Substitutions in a minibinder against phosphoglycerate mutase

The starting design is a 79-residue minibinder that lays its second and third helices against phosphoglycerate mutase from Candidatus Woesebacteria. Every structure and effect here is computed, and none is confirmed by experiment.

Target: MTYYIFRHGETFFTKNDVPYGDNYETAEIIPEAIPVIEKIGNYLNDKLENNNYTSPFKRSLQTVEIVEKITGKKFIPDVRLSEERVSHAKETLAQMEERLRSFLNDVKKGNPESVAICSHGWPIAAFISIITKDRVTKFDLSCYPKCGVLTVIEGTSLKTLDFN

Starting design: MSEYYDGLSKEEIIELANKHKDKYKPYVEKFMEEVKGIEDKQEIKKIAIEIAYELLDEYGSEEKAELLFAYMIVLAESN

A model of the two together, with the target as the first chain:
Amino acid sequence: MTYYIFRHGETFFTKNDVPYGDNYETAEIIPEAIPVIEKIGNYLNDKLENNNYTSPFKRSLQTVEIVEKITGKKFIPDVRLSEERVSHAKETLAQMEERLRSFLNDVKKGNPESVAICSHGWPIAAFISIITKDRVTKFDLSCYPKCGVLTVIEGTSLKTLDFN
Amino acid sequence: MSEYYDGLSKEEIIELANKHKDKYKPYVEKFMEEVKGIEDKQEIKKIAIEIAYELLDEYGSEEKAELLFAYMIVLAESN
Repeated sequence: MTYYIFRHGETFFTKNDVPYGDNYETAEIIPEAIPVIEKIGNYLNDKLENNNYTSPFKRSLQTVEIVEKITGKKFIPDVRLSEERVSHAKETLAQMEERLRSFLNDVKKGNPESVAICSHGWPIAAFISIITKDRVTKFDLSCYPKCGVLTVIEGTSLKTLDFN
Repeated sequence: MSEYYDGLSKEEIIELANKHKDKYKPYVEKFMEEVKGIEDKQEIKKIAIEIAYELLDEYGSEEKAELLFAYMIVLAESN
């Protein structure tokens, strides 16, 4: 089984390294993100099945809309893919791990050839650790991918593709 | 932004790590050798993560592994 994991496209907030604040759920991708996402979509065009999922946050929905147009494959919103709330003390690391594992357990049930996931920095870092090591620690979260980076996991093989 | 040791200063991390310096020494030596000549911060972090897991597996202490990770990153940024 192959995982295709990517972060939402770049936003004003990721570009300028500033907190989302009130824009936590509503922040949008910037126009400069579009060609980078199109490159991800072109790479995925002949690789996706029907097992594709996204965070329900605006920036993630905008990102997958571009990928959907290129690949013809739909992405399903799932709240378990939402951005981390650990840094704001609205969930614990264990609670975030629990929702991510719940999602992974559900998507594995059909024994799909591939699963695509569009999510956020900390959830993606946690997914990578869960899939490759079957555990998550706080220091795993320091190595989350940039926008424009696709992570491909197949068995024990992990590679990253930087489309920036 | 992604603080792994409670937002402690560089100096505070070094002071805490010195309490475990004999235990940390082989891990730090391995880290400094493996990152030699590497400028990519993301690759340095990946190496630090793997070495922190080696300590975690040996001693079973997440606290010590998290401190070792923070210490290795401080050392890489200081050089």

Binder residues Tyr4, Ile49, Ala52, Tyr53, Ala65, Glu66 and Phe69 surround the target's Phe139, while Gln42, Lys45 and Lys46 meet the target loop around Cys143. Salt bridges join binder Asp6, Glu50 and Asp57 to target Lys138, Lys133 and Arg135, respectively. Each mutant is compared with the parent sequence, meaning the best design so far.

Does Y53M strengthen predicted binding to the target?

Result: No, modelled binding gets weaker. Binder Tyr53, on helix 2, lies against target Lys133, Arg135 and Phe139 and hydrogen bonds to Thr137 and Asp140. Methionine has neither the ring nor the hydroxyl, which probably explains the loss, though the mutant cannot be placed reliably.

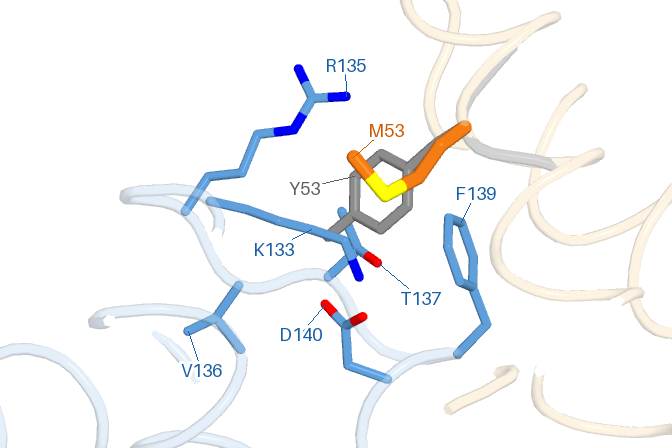
Y53M laid onto the earlier pose near target Thr137, Phe139 and Asp140, with the old side chain gray, the new one orange and target residues blue. Each close-up shows one of several predicted models, with close polar atoms joined by dashes; some don't hold up in repeat predictions, and the text doesn't count them.

In which direction does F69E move binding?

Result: Downward, as binding is predicted to deteriorate. Binder Phe69, on helix 3, touches target Phe139 and Ser142. The mutant's position is uncertain, but a charged carboxylate is presumably a poor neighbor for the target's nonpolar ring.

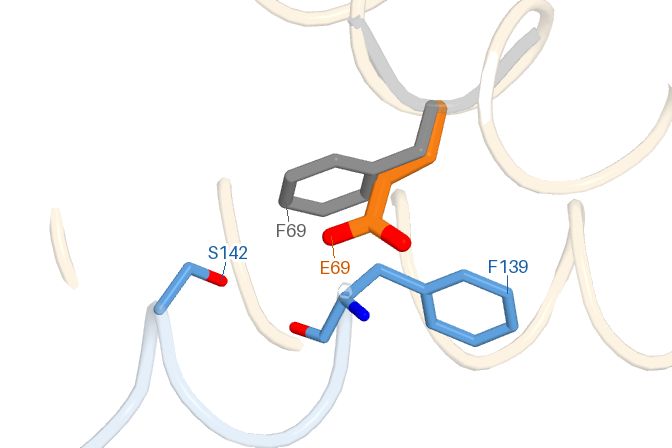
F69E laid onto the earlier pose, with target Phe139 and Ser142.

Would I49N hurt how the binder sticks?

Result: No, it is predicted to help, and I49N is carried forward. Like isoleucine, Asn49 on binder helix 2 rests against target Phe139 and Cys143, but its amide adds hydrogen bonds to Lys133, Asp140 and the Phe139 backbone. These apparently outweigh losses elsewhere, including binder Glu50's salt bridge and Gln42's hydrogen bond to the target's Tyr144 backbone.

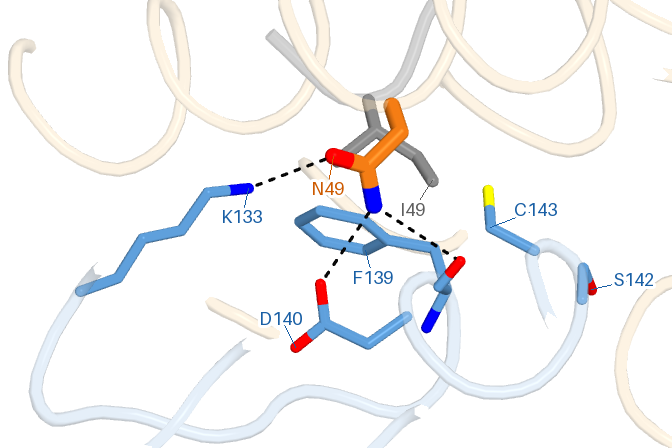
I49N with target Lys133, Phe139, Asp140 and Cys143.

What would you expect from E66M?

Result: Expect weaker binding. Glu66, on binder helix 3, lies against target Lys138 and Phe139. Removing a negative charge beside the lysine may cost more than a flexible methionine returns, but there is no dependable model of the complex to show this.

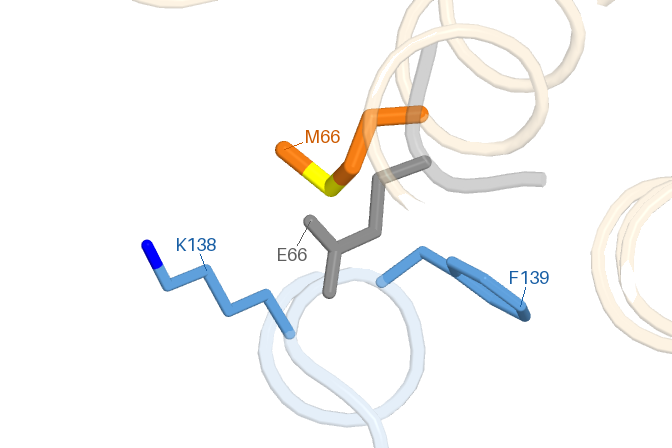
E66M with target Lys138 and Phe139.

Is Q42Y/K46V predicted to bind worse than the parent sequence?

Result: No, it is predicted to bind better, and both helix 2 substitutions are kept. Binder Gln42 touches target Lys146 in the parent sequence, whereas Tyr42 spreads across Cys143, Tyr144 and Pro145. Binder position 46 only grazes Cys143 either way. Binder Tyr53 also gains a hydrogen bond to target Ser129 as Asn49 loses its bond to target Lys133. The new ring plausibly suits the loop, but neither substitution is tested alone.

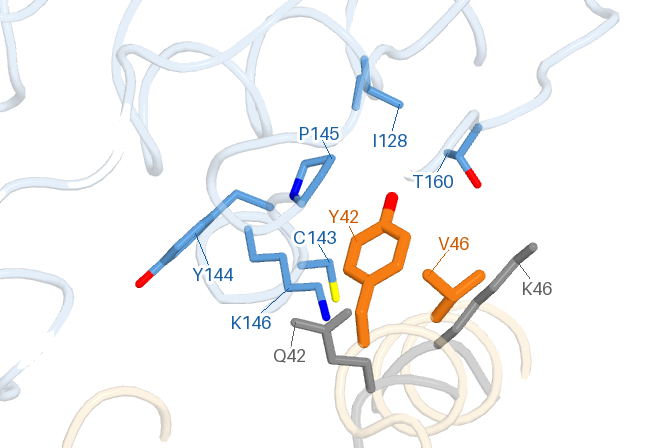
Q42Y/K46V with target Cys143, Tyr144, Pro145 and Lys146.

Does K45Q/N49M strengthen binding?

Result: No, predicted binding gets far weaker. Binder Lys45, on helix 2, touches target Ser142, and Asn49 hydrogen bonds to target Asp140 and the Phe139 backbone. Methionine cannot replace those bonds, a plausible cause, but the mutant finds no convincing placement and either substitution could be responsible.

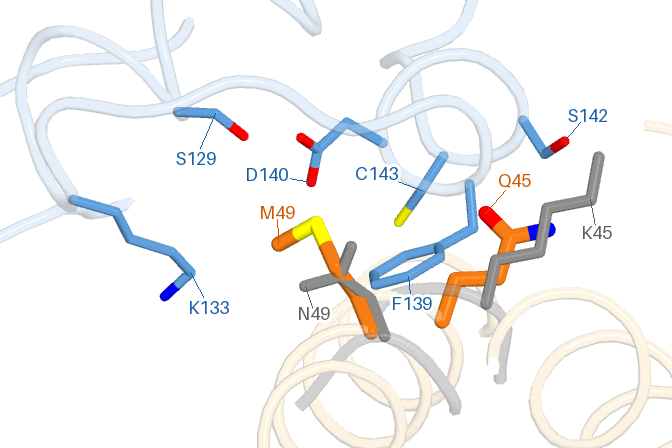
K45Q/N49M with target Phe139, Asp140, Ser142 and Cys143.

Which way does binding shift with Y42E?

Result: Sharply downward, by prediction. Binder Tyr42 covers the target loop from Cys143 to Pro145. Glutamate probably offers too little nonpolar surface and is costly to shield from water, although its own contacts cannot be established.

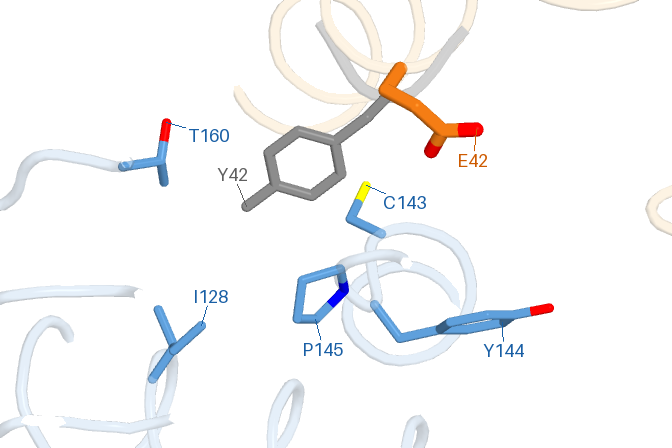
Y42E with target Cys143, Tyr144 and Pro145.

Would F69Y hurt binding?

Result: No, little effect is predicted, and the parent sequence stays. Binder Tyr69 keeps phenylalanine's contact with target Phe139 and trades packing on Cys143 for a hydrogen bond to Ser142. Binder Lys45 gains a bond to that serine's backbone, while Asn49 loses touch with the cysteine. Gains and losses seem to cancel.

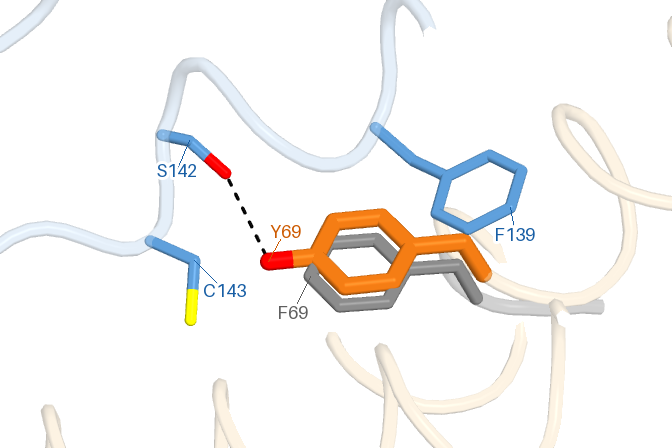
F69Y with target Phe139, Ser142 and Cys143.

What would you expect if E39K/E66Y were applied?

Result: Expect stronger binding, so the pair joins the parent sequence. Binder Glu66 by now touches only target Lys138, while Tyr66 reaches Phe139 too. A broad ring can rest on both a lysine's hydrocarbon stem and another ring. Binder loop position 39 makes no lasting contact in either form, but its charge reversal could also contribute.

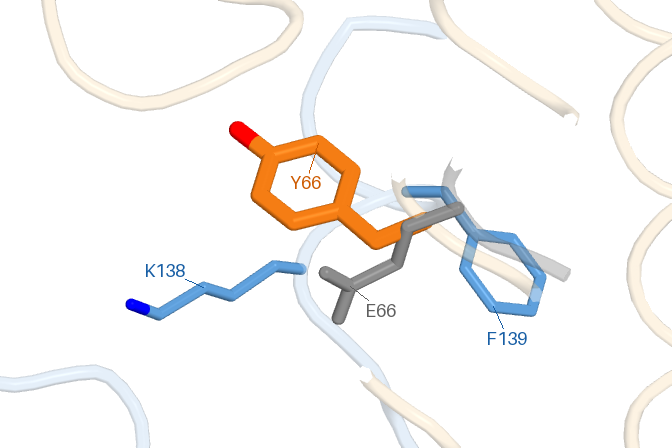
E66Y with target Lys138 and Phe139.

Is E3H/F69Y worse at binding than the parent sequence?

Result: Yes, it is predicted to be worse. Binder loop residue Glu3 brushes target Trp122, whereas His3 has no settled partner. Binder Tyr69 again bonds to target Ser142, and target Cys143 loses contact with binder positions 69 and 49 while meeting Val46. Either substitution could account for the decline.

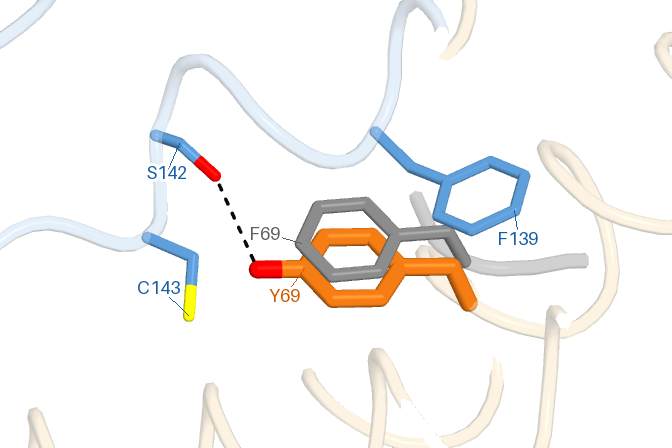
F69Y beside target Phe139, Ser142 and Cys143.

Does Y4N/N49R strengthen binding?

Result: No, computed binding is much weaker. Binder loop position 4 has no stable contact here, before or after. Binder Arg49 lies against target Phe139, Asp140 and Cys143 without asparagine's hydrogen bonds, and Tyr53 loses its bond to target Thr137. Arginine may be too long for this site despite the nearby negative charge, though Y4N may share the blame.

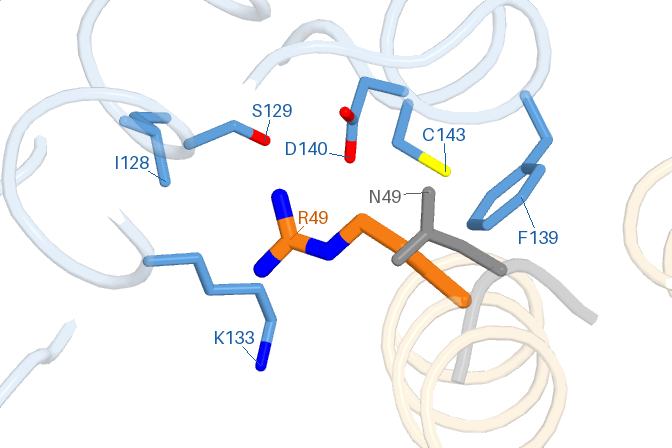
N49R with target Lys133, Phe139, Asp140 and Cys143.

In which direction does F69Y alone move binding, now that the parent sequence carries E39K/E66Y?

Result: Downward, with modelled binding deteriorating. Binder Tyr69 stays against target Phe139 and again exchanges contact with Cys143 for a hydrogen bond to Ser142. This time binder Lys45 gains no backbone bond, which may tip the balance. F69Y could therefore explain the decline of E3H/F69Y by itself.

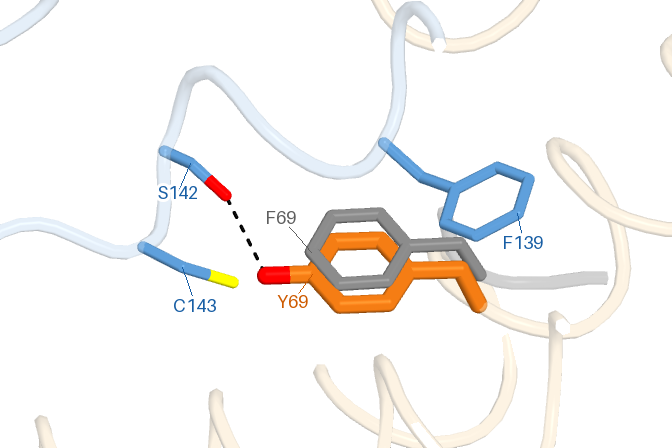
F69Y near target Phe139, Ser142 and Cys143.

Would Y53R hurt how the binder sticks?

Result: Yes, it is predicted to hurt badly. Binder Tyr53 now hydrogen bonds to target Ser129, Thr137 and Asp140 while resting against Lys133, Arg135 and Phe139. Arginine would bring a positive charge beside two basic target residues. No trustworthy pose emerges, but since methionine also fares poorly, the site probably depends on tyrosine's combination of ring and hydroxyl.

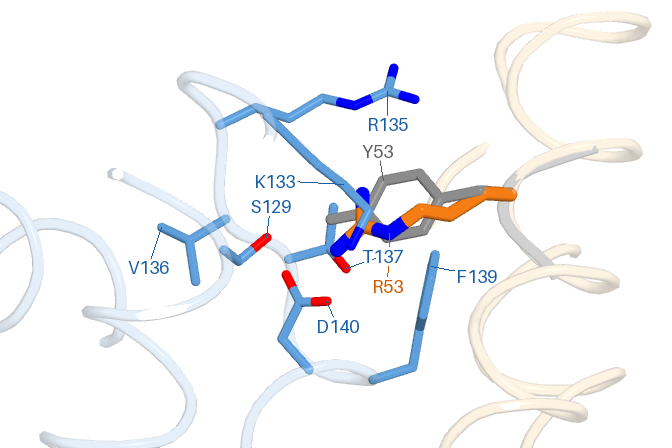
Y53R laid onto the earlier pose, with target Ser129, Lys133, Arg135, Thr137 and Asp140.

What would you expect from Y42L?

Result: Expect weaker binding. Binder Leu42 still meets target Cys143 and Tyr144 but misses Pro145, and binder Phe69 shifts from target Cys143 to Ser142. Nonpolar character alone seems insufficient without tyrosine's reach and flat face.

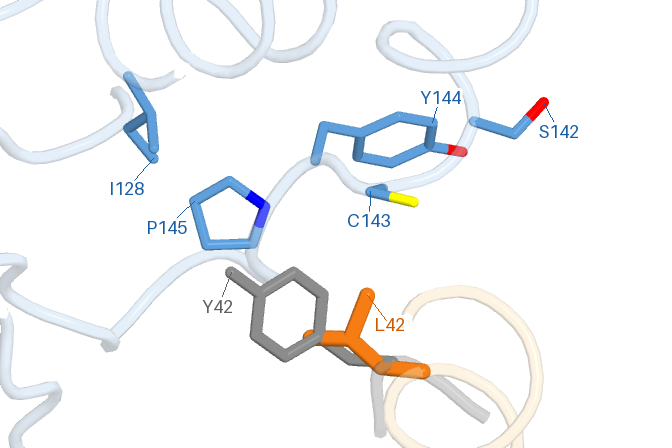
Y42L with target Cys143, Tyr144 and Pro145.

Is K64E worse at binding than the parent sequence?

Result: No, it is predicted to be better, and K64E is carried forward. Neither lysine nor glutamate at this position on binder helix 3 holds a contact with the target, so the contacts do not explain the gain. Longer-range attraction to the lysines and arginine at the target site is one possibility.

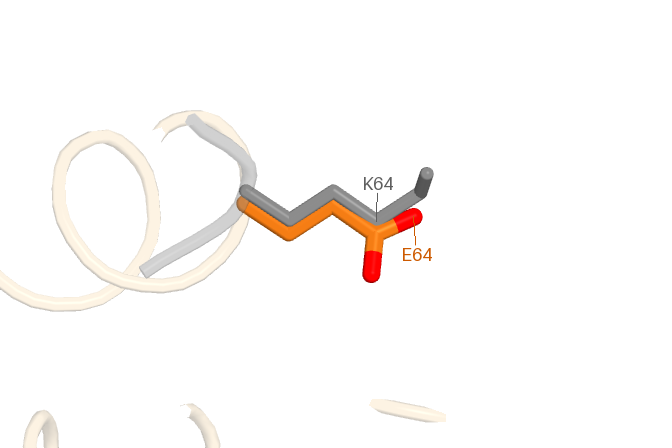
K64E, with no target residue close enough to be drawn.

Does E43K strengthen binding?

Result: No, predicted binding stays about the same, and the parent sequence keeps Glu43. This position on binder helix 2 has no regular partner on the target with either side chain, which fits its indifference to a reversal of charge.

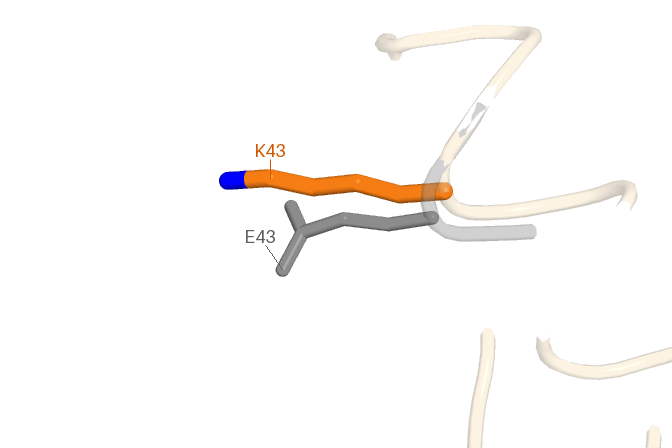
E43K, with no target residue near enough to be drawn.

Which way does binding shift with F69Y when the parent sequence includes K64E?

Result: Neither way, by prediction, so Phe69 stays. Binder Tyr69 keeps target Phe139 and bonds to Ser142, and binder Lys45 bonds to that serine's backbone. Target Cys143 loses binder positions 69 and 49 but gains Val46. The Lys45 bond appears in both neutral F69Y mutants, suggesting that it helps offset the lost packing.

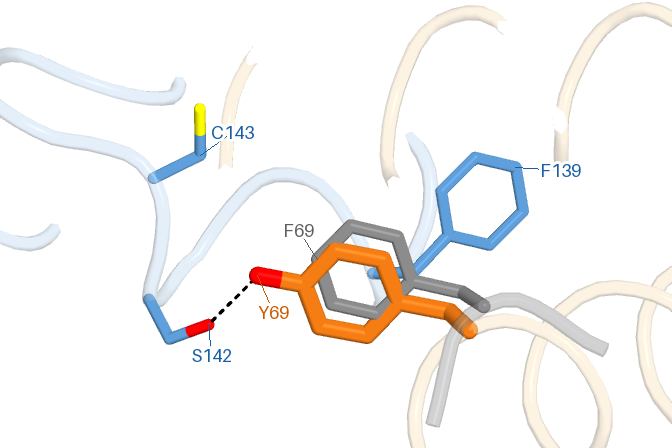
F69Y alongside target Phe139, Ser142 and Cys143.

The best design overall carries E39K/Q42Y/K46V/I49N/K64E/E66Y. It is predicted to bind far better than the starting design, and its interface is modelled with confidence.

Final design: MSEYYDGLSKEEIIELANKHKDKYKPYVEKFMEEVKGIKDKYEIKVIANEIAYELLDEYGSEEEAYLLFAYMIVLAESN

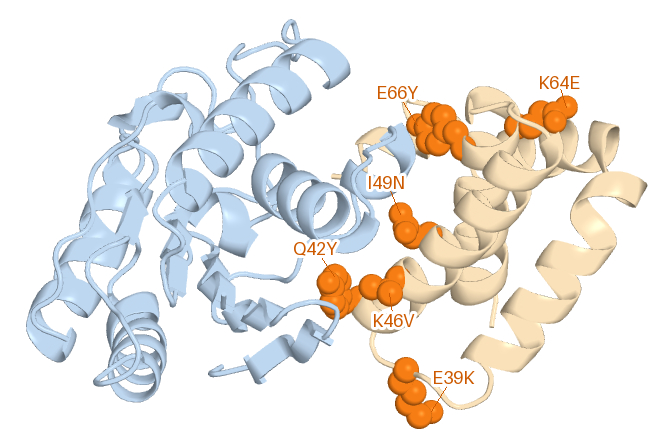
The whole final complex, with the target pale blue, the binder pale orange and side chains that differ from the start as orange spheres.

The predictions favor a binder that encloses target Phe139 with aromatic side chains at positions 53, 66 and 69, alongside the small Ala52 and Ala65. Binder position 53 calls for tyrosine, whose hydroxyl reaches target Ser129, Thr137 and Asp140. Position 49 does best with asparagine, a short amide that bonds to target Asp140 and the Phe139 backbone, and position 42 with a tyrosine that spans target Cys143 to Pro145. At the edges, binder Asp57 pairs with target Arg135 and binder Tyr4 rests on target Lys138. Binder Glu64 is favored without a direct contact, while Tyr66, Lys39 and Val46 are supported only as members of paired substitutions.

The predictions disfavor replacing the binder's rings at 42, 53 or 69 with charged side chains, and even nonpolar leucine at 42 or methionine at 53 falls short, as does methionine in place of Glu66. Long side chains at 49 look risky, though each is tested with a second substitution. At 69, phenylalanine is the safer choice, since tyrosine's added hydrogen bond comes with lost packing on target Cys143 and never improves predicted binding.